# Editing a minibinder against a Clostridium perfringens acyl carrier protein

Target, a putative acyl carrier protein: MNSDIMKRVINILSNNERFKSSEVNYDLNLIKDLGFDSLDIMKFIVELEDEFNIMFEPEELEYENIINIKNLCDLINSKII

Starting binder, 72 residues: MNEKEKEKLAKELYEKAINAKDKEEFFKALKEYHKIVKGSLSPEEFYEEILFGYYSFRLRQEFKEAIKELLQ

This is the structural model for those sequences.
């Protein structure tokens, strides 16, 4: 399950022109490692909603929590189950 | 462009975003909004503005869908 979610998240990131890392892992930071600005982050979140057919609540999308790939994957897992 | 004109344009662009017909138009308007407010907001402040705008936009879309269903 975690590997399937991570693979799908990586696929979305691979389609982003800002993706430059040769290796993606749970410690990846969207800003520090991938250079996302705040608009890029929100676009990415919306893409995740579409990919997984889920809707995040505003309370779940605190800035410090959503810039880390591990936290995003954990959040997605909680919404699917 | 002076500060008063920037404020007016930023407000108009933000309103355009929340009243957008779809997500593509929403993000397009927010991209223009960002150009105006760049340097005036921290990255976290801008993120919070985007988040509020997205849920405002989404609520309007949900309301439009609900009205369509009632009229069917």
């Amino acid at each position: 399950m975690n590997s399937d979610i991570m693979k799908r998240v990586i696929n979305i990131l691979s389609n982003n022109e800002r993706f430059k890392s040769s290796e993606v892992n749970y410690d990846l930071n969207l800003i520090k490692d991938l250079g996302f600005d705040s608009l890029d982050i929100m676009k990415f979140i919306v893409e995740l909603e579409d990919e997984f057919n889920i809707m995040f609540e505003p309370e779940e999308l605190e800035y410090e929590n959503i810039i880390n790939i591990k936290n995003l994957c954990d959040l997605i897992n909680s919404k699917i189950i | 462009m002076n500060e008063k004109e920037k404020e007016k344009l930023a407000k108009e662009l933000y309103e355009k975003a929340i009243n957008a017909k779809d997500k593509e138009e929403f993000f397009k308007a927010l991209k223009e909004y960002h150009k105006i407010v760049k340097g005036s907001l921290s990255p976290e402040e801008f993120y919070e503005e985007i988040l509020f705008g997205y849920y405002s936009f989404r609520l309007r879309q949900e309301f439009k869908e609900a009205i369509k269903e009632l009229l069917q």

The binder's second and third helices face a mostly helical site. There the target offers hydrophobic side chains, including Leu39, Ile41, Met42, Val46, Leu61 and Ile66, alongside Ser38, Tyr63 and the acidic Asp37, Glu49, Asp50 and Glu64.

All structures and binding outcomes here are computed, not measured. Each mutant edits the binder and is compared with the parent sequence, the best design so far.

## Mutant 1

Would threonine in place of Tyr47, with methionine in place of Ile50, mature affinity?

Prediction: No, affinity erodes sharply. Tyr47, in the third helix, touches target Ile41, Tyr63 and Ile66 and hydrogen-bonds to the target's Leu61 backbone. Threonine keeps only Tyr63, adding a bond to target Ser38. Met50 retains isoleucine's partners, so the lost aromatic ring is the likelier cause.

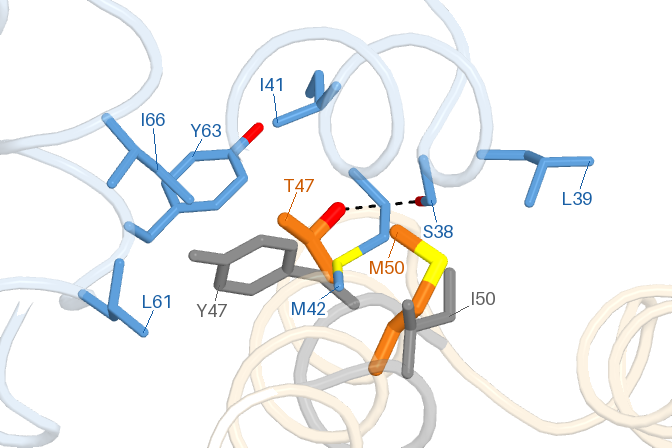
Threonine in place of Tyr47 and methionine in place of Ile50 near target Ser38, Ile41 and Tyr63, with old side chains gray, new ones orange and target residues blue. The close-ups each come from a single predicted structure, whose polar contacts are dashed; the text follows the consensus of the predictions, so the two can differ.

## Mutant 2

Do isoleucine in place of Leu30, arginine in place of Pro43, serine in place of Phe46 and phenylalanine in place of Tyr54 weaken the binder?

Prediction: No, they strengthen it, and this becomes the parent sequence. Arg43 reaches target Ile31, and binder Tyr47 gains a backbone hydrogen bond to target Ser38. Phe54 gives up a hydrogen bond to target Glu49 but still covers Met42 and Val46, while Ile30 and Ser46 only graze the target. No single edit can be credited.

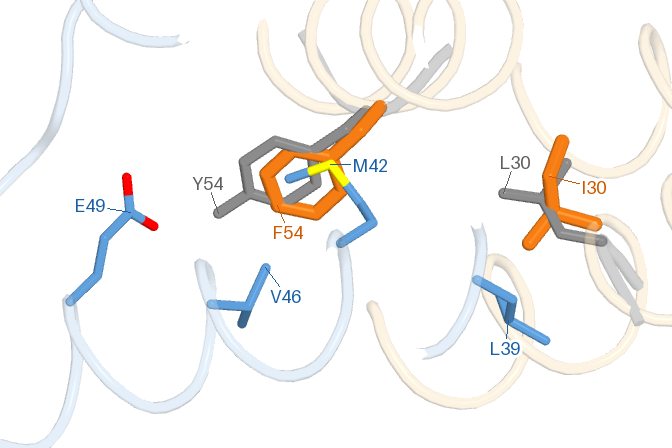
Phenylalanine in place of Tyr54 and isoleucine in place of Leu30, with target Leu39, Met42, Val46 and Glu49.

## Mutant 3

Consider arginine in place of Lys31, tyrosine in place of Arg43, glutamine in place of Glu44 and phenylalanine in place of Tyr47. Worth it?

Prediction: Probably not; binding falls. Arg31 still touches target Leu39, Tyr43 adds target Asp37, and Gln44 removes a like charge beside target Glu64. However, Phe47 lacks the hydroxyl that bonds to the target's Leu61 backbone, which may outweigh the rest.

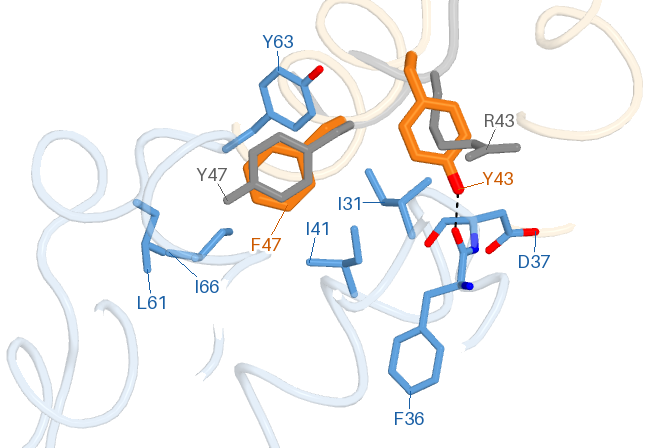
Phenylalanine in place of Tyr47 and tyrosine in place of Arg43, with target Ile31, Asp37, Leu61 and Tyr63.

## Mutant 4

Do tryptophan in place of Lys23, tyrosine in place of Phe27, lysine in place of His34 and valine in place of Ile50 bring stronger binding?

Prediction: No, binding weakens greatly, and no reliable complex emerges. In the parent, second-helix Lys23 forms a salt bridge with target Asp50, impossible for tryptophan. Phe27 and Ile50 both cover target Leu39 and Met42, and His34 meets target Asp37. Several disruptions could contribute.

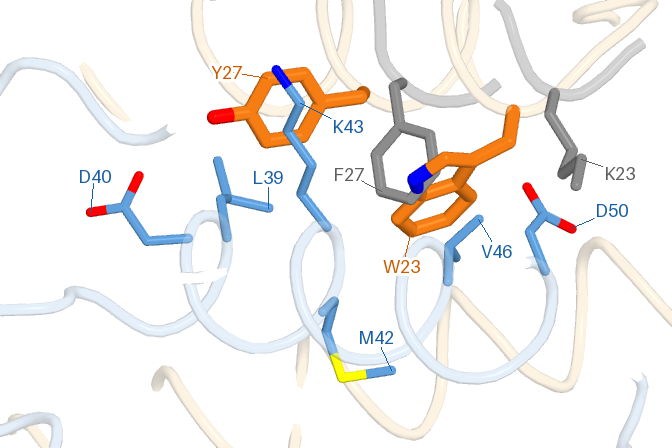
Tyrosine in place of Phe27 and tryptophan in place of Lys23, with target Leu39, Met42, Val46 and Asp50.

## Mutant 5

What is expected from tyrosine in place of Phe27 and aspartate in place of Ser46?

Prediction: Probably much diminished binding, with the binder's placement uncertain. Phe27 lies against target Leu39, Met42, Lys43 and Val46, a largely greasy surface that may not accommodate a hydroxyl. Asp46 could also be unwelcome beside target Ser38, whose neighbour Asp37 is already negative.

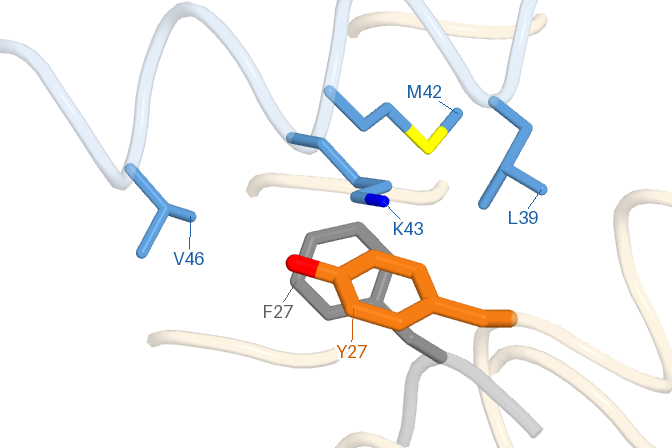
Tyrosine in place of Phe27, with target Leu39, Met42, Lys43 and Val46.

## Mutant 6

Is the mutant with phenylalanine in place of both Tyr47 and Leu51 a stronger binder than the parent sequence?

Prediction: No, far weaker. Position 47 again loses its bond to the target's Leu61 backbone and its contact with target Ile45. Phe51 keeps leucine's partners, target Met42 and Leu61, though its bulk may fit them poorly.

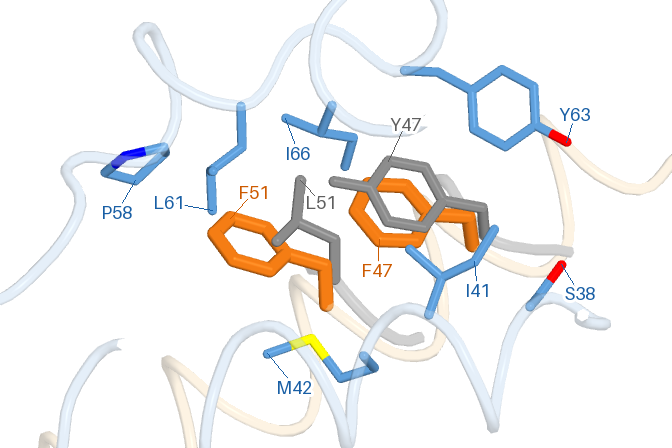
Phenylalanine in place of Tyr47 and Leu51, with target Ile41, Met42, Leu61 and Ile66.

## Mutant 7

Would arginine in place of Lys23, isoleucine in place of Arg43, lysine in place of Glu44 and proline in place of Phe52 mature affinity?

Prediction: No, affinity stays about flat, and the parent is kept. Arg23 preserves the salt bridge to target Asp50, and Lys44 makes one with target Glu64. However, binder positions 43 and 47 lose their backbone bonds to target Ser38. Position 52 has no lasting target contact, but proline may distort the third helix. Gains and losses may cancel.

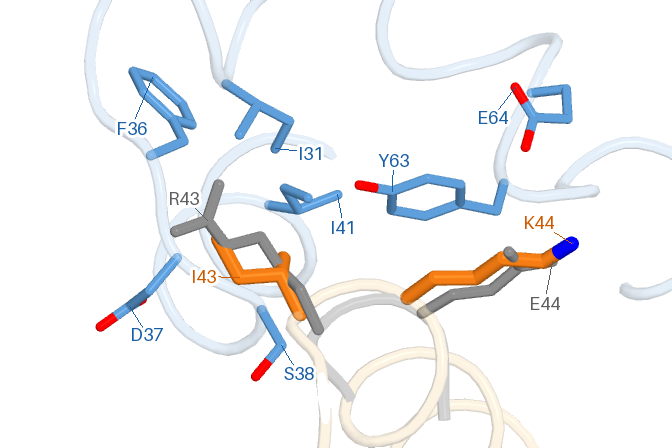
Isoleucine in place of Arg43 and lysine in place of Glu44, with target Ile31, Ser38, Tyr63 and Glu64.

## Mutant 8

Might glutamine in place of Phe27 and leucine in place of Arg43 make a weaker binder?

Prediction: Yes, much weaker. Leu43 keeps arginine's contacts, but polar Gln27 lets go of the hydrophobic patch, and binder Lys23 loses target Val46 and Asp50. This suggests that Phe27 anchors the second helix.

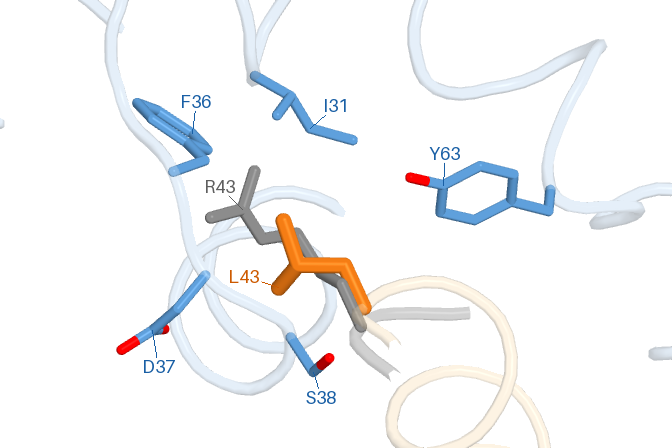
Leucine in place of Arg43, with target Ile31, Asp37 and Ser38.

## Mutant 9

How about valine in place of Ile50 and methionine in place of Arg58?

Prediction: Probably not worthwhile; binding drops steeply, leaving no dependable model of the complex. Valine is a carbon short of the isoleucine that meets target Ser38, Leu39 and Met42. Uncharged methionine cannot reproduce Arg58's salt bridge to target Glu49. Either could matter.

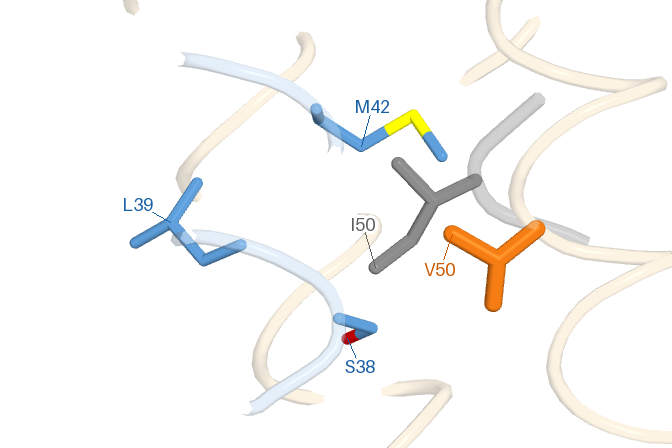
Valine in place of Ile50, with target Ser38, Leu39 and Met42.

## Mutant 10

Do methionine in place of Glu44 and isoleucine in place of Tyr47 strengthen binding?

Prediction: No, it weakens severely, and the binder finds no clear position. Removing the negative charge near target Glu64 looks harmless. Isoleucine is the likelier problem, lacking both the ring that spans target Ile41, Ile45, Tyr63 and Ile66 and the hydroxyl.

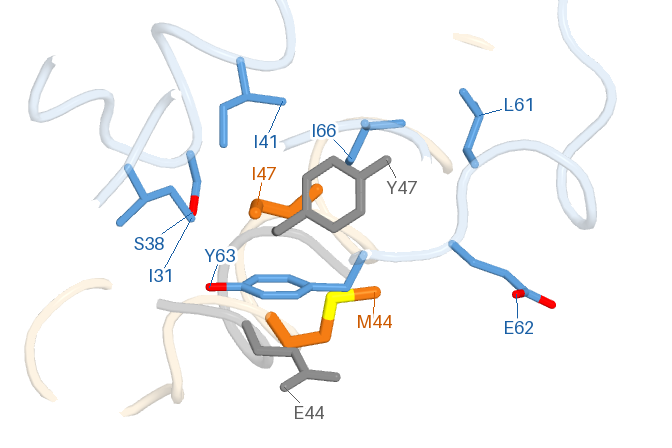
Isoleucine in place of Tyr47 and methionine in place of Glu44, with target Ile41, Leu61, Tyr63 and Ile66.

## Mutant 11

What should follow from isoleucine in place of His34, leucine in place of Arg43, phenylalanine in place of Ile50 and asparagine in place of Phe54?

Prediction: Probably a large loss of binding, with no trustworthy docked structure. Phe50 may crowd target Leu39 and Met42, while small, polar Asn54 would cover target Met42 and Val46 poorly. The other edits, beside target Asp37 and Ile31, cannot be judged separately.

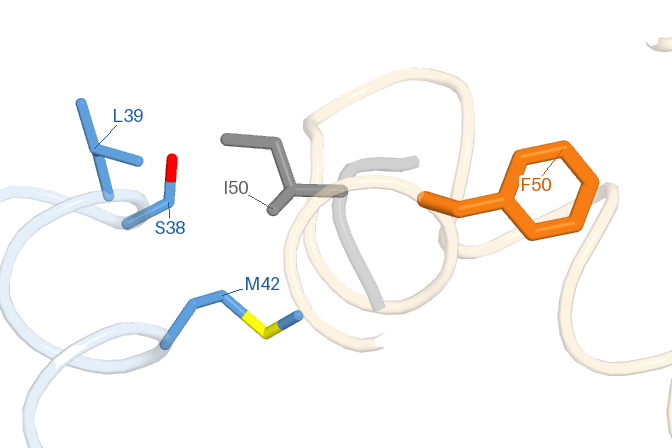
Phenylalanine in place of Ile50, with target Ser38, Leu39 and Met42.

## Mutant 12

Is the binder stronger with arginine in place of Ser46, isoleucine in place of Tyr47, valine in place of Leu51 and phenylalanine in place of Tyr55?

Prediction: No, much weaker, and the interface is unresolved. The edits remove both hydroxyls that bond to the target's backbone, from Tyr47 to Leu61 and from Tyr55 to Phe56. Val51 may also fall short of target Met42, and Arg46 may crowd target Ser38.

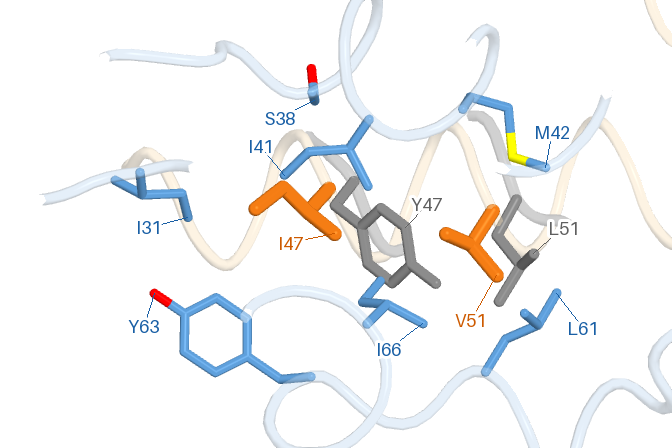
Isoleucine in place of Tyr47 and valine in place of Leu51, with target Ile41, Met42, Leu61 and Tyr63.

## Mutant 13

Would tyrosine in place of Arg43, tryptophan in place of Tyr47, alanine in place of Ile50 and lysine in place of Tyr55 count as affinity-maturing?

Prediction: No, affinity erodes heavily, with no convincing arrangement of the pair. Tryptophan is aromatic but may be the wrong shape for Tyr47's niche. Ala50 probably leaves a gap over target Met42, and Lys55 removes the ring lying against target Pro58 and Leu61.

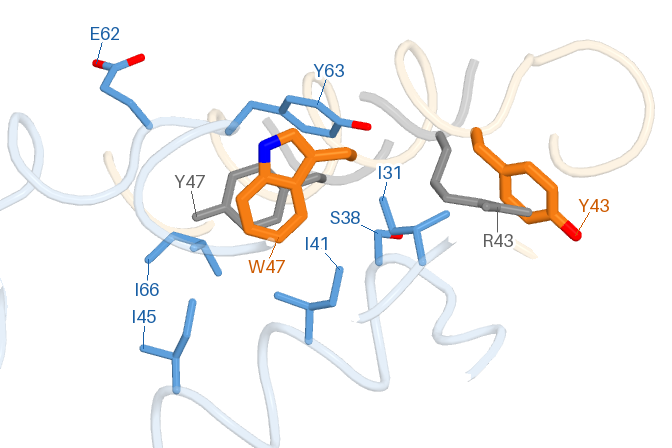
Tryptophan in place of Tyr47 and tyrosine in place of Arg43, with target Ile31, Ile41, Ile45 and Tyr63.

## Mutant 14

Could you tell me whether glutamine in place of Ile30 and phenylalanine in place of His34 weaken the binder?

Prediction: Yes, it is weaker. Both sit in the second helix. Gln30, like isoleucine, only brushes target Leu39, but Phe34 loses histidine's contact with target Asp37. A polar ring may suit that acidic neighbour better.

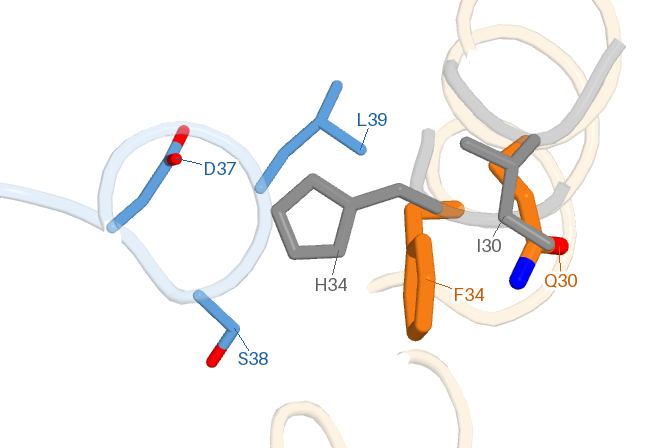
Phenylalanine in place of His34 and glutamine in place of Ile30, with target Asp37, Ser38 and Leu39.

## Mutant 15

Is it worth trying tyrosine in place of Lys23, leucine in place of Tyr47, valine in place of Ile50 and alanine in place of Leu51?

Prediction: Probably not; binding falls a long way, and the binding mode is uncertain. Three central side chains shrink together, probably loosening the fit around target Ile41, Met42 and Leu61. Tyr23 also lacks the charge to pair with target Asp50.

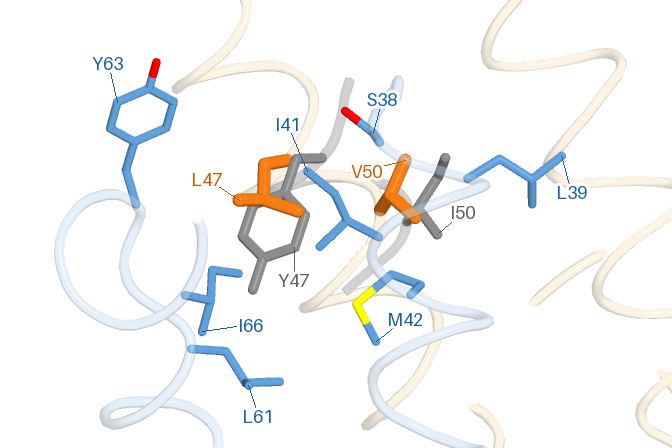
Leucine in place of Tyr47 and valine in place of Ile50, with target Leu39, Ile41, Met42 and Leu61.

## Mutant 16

Do valine in place of Lys31, alanine in place of Glu44, asparagine in place of Ser46 and leucine in place of Arg58 bring tighter binding?

Prediction: No, binding weakens drastically, without a credible complex. Leu58 cannot form the salt bridge to target Glu49, and shorter side chains at 31 and 44 may miss target Leu39 and Tyr63. The central hydrophobic residues are untouched, so the rim apparently matters too.

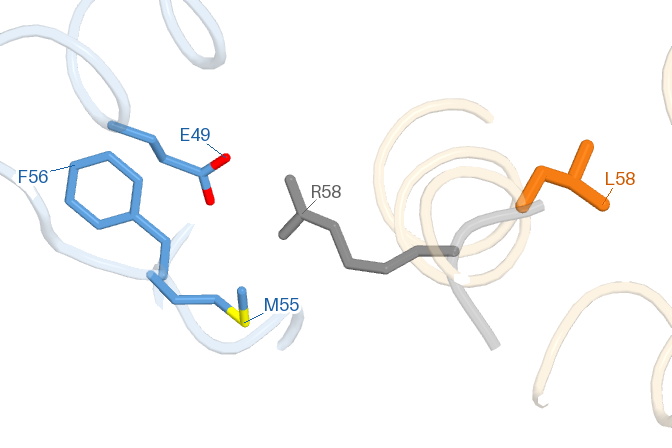
Leucine in place of Arg58, laid onto the parent's pose, with target Glu49, Met55 and Phe56.

## Mutant 17

What is the expected outcome of isoleucine in place of Arg43 and lysine in place of Glu44?

Prediction: Probably improved binding, making this the parent sequence. At the start of the third helix, Ile43 keeps target Ile31 and the backbone bond to Ser38 while adding Tyr63. Lys44 turns repulsion from target Glu64 into a salt bridge, and binder Ser46 now hydrogen-bonds to target Ser38. Mutant 7 includes this pair, so its Arg23, its Pro52 or both seem to mask the benefit.

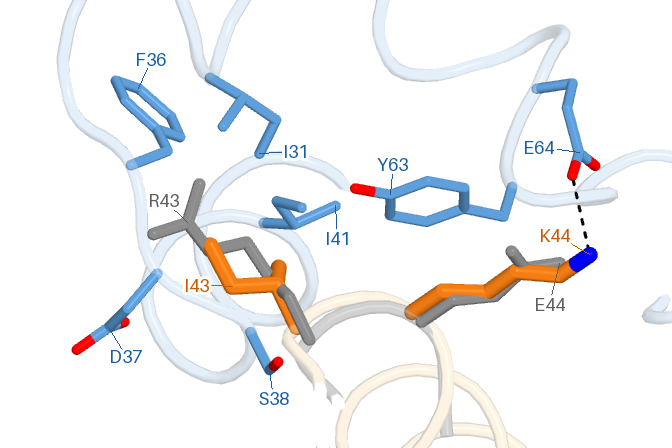
Isoleucine in place of Arg43 and lysine in place of Glu44, with target Ile31, Ser38, Tyr63 and Glu64.

## Mutant 18

Is the mutant with leucine in place of Ile43 and proline in place of Ser46 stronger than the parent sequence?

Prediction: No, far weaker, with no settled placement. Leucine maintains this position's contacts in mutant 8, so proline is the likelier cause. It removes the hydroxyl bonded to target Ser38 and may disturb the helix beside binder Tyr47.

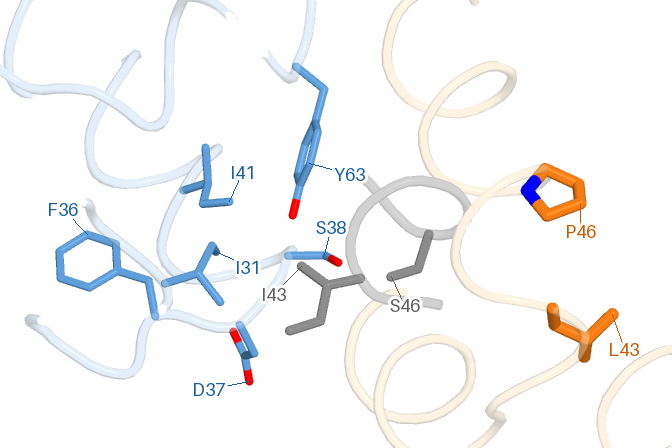
Leucine in place of Ile43 and proline in place of Ser46, laid onto the parent's pose, with target Ile31, Ser38 and Tyr63.

## What the target wants

Mutant 17 is the best design, with a confidently modelled interface and far better predicted binding than the start. It carries Ile30, Ile43, Lys44, Ser46 and Phe54.

Final binder: MNEKEKEKLAKELYEKAINAKDKEEFFKAIKEYHKIVKGSLSIKESYEEILFGFYSFRLRQEFKEAIKELLQ

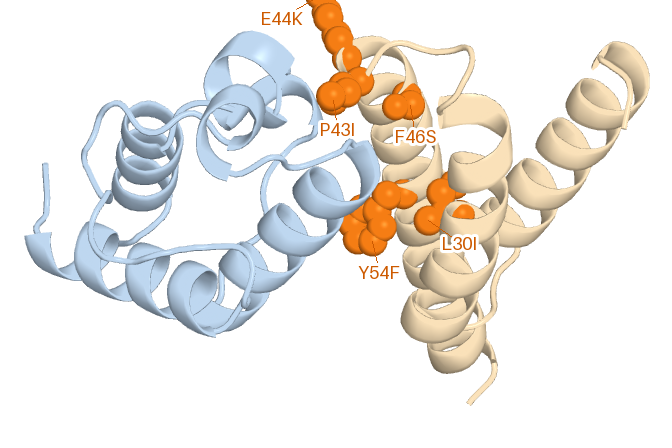
The final complex, with the target pale blue, the binder pale orange and side chains that differ from the start as orange spheres.

The predictions favor a closely fitted hydrophobic centre: binder Phe27, Ile50, Leu51 and Phe54 around target Met42 and its neighbours. They favor tyrosines at binder positions 47 and 55, combining ring contacts with hydrogen bonds to the target's backbone. Near target Ser38, the preferred combination is binder Ile43 with a small, hydrogen-bonding Ser46.

At the rim, the models favor positive charges at binder positions 23, 44 and 58, facing target Asp50, Glu64 and Glu49, and histidine at 34 beside target Asp37.

Because edits come in groups, these preferences are inferences. The predictions argue against replacing binder Phe27, Tyr47, Ile50 or Leu51, even conservatively, against removing the rim's salt bridges, and against proline within the third helix.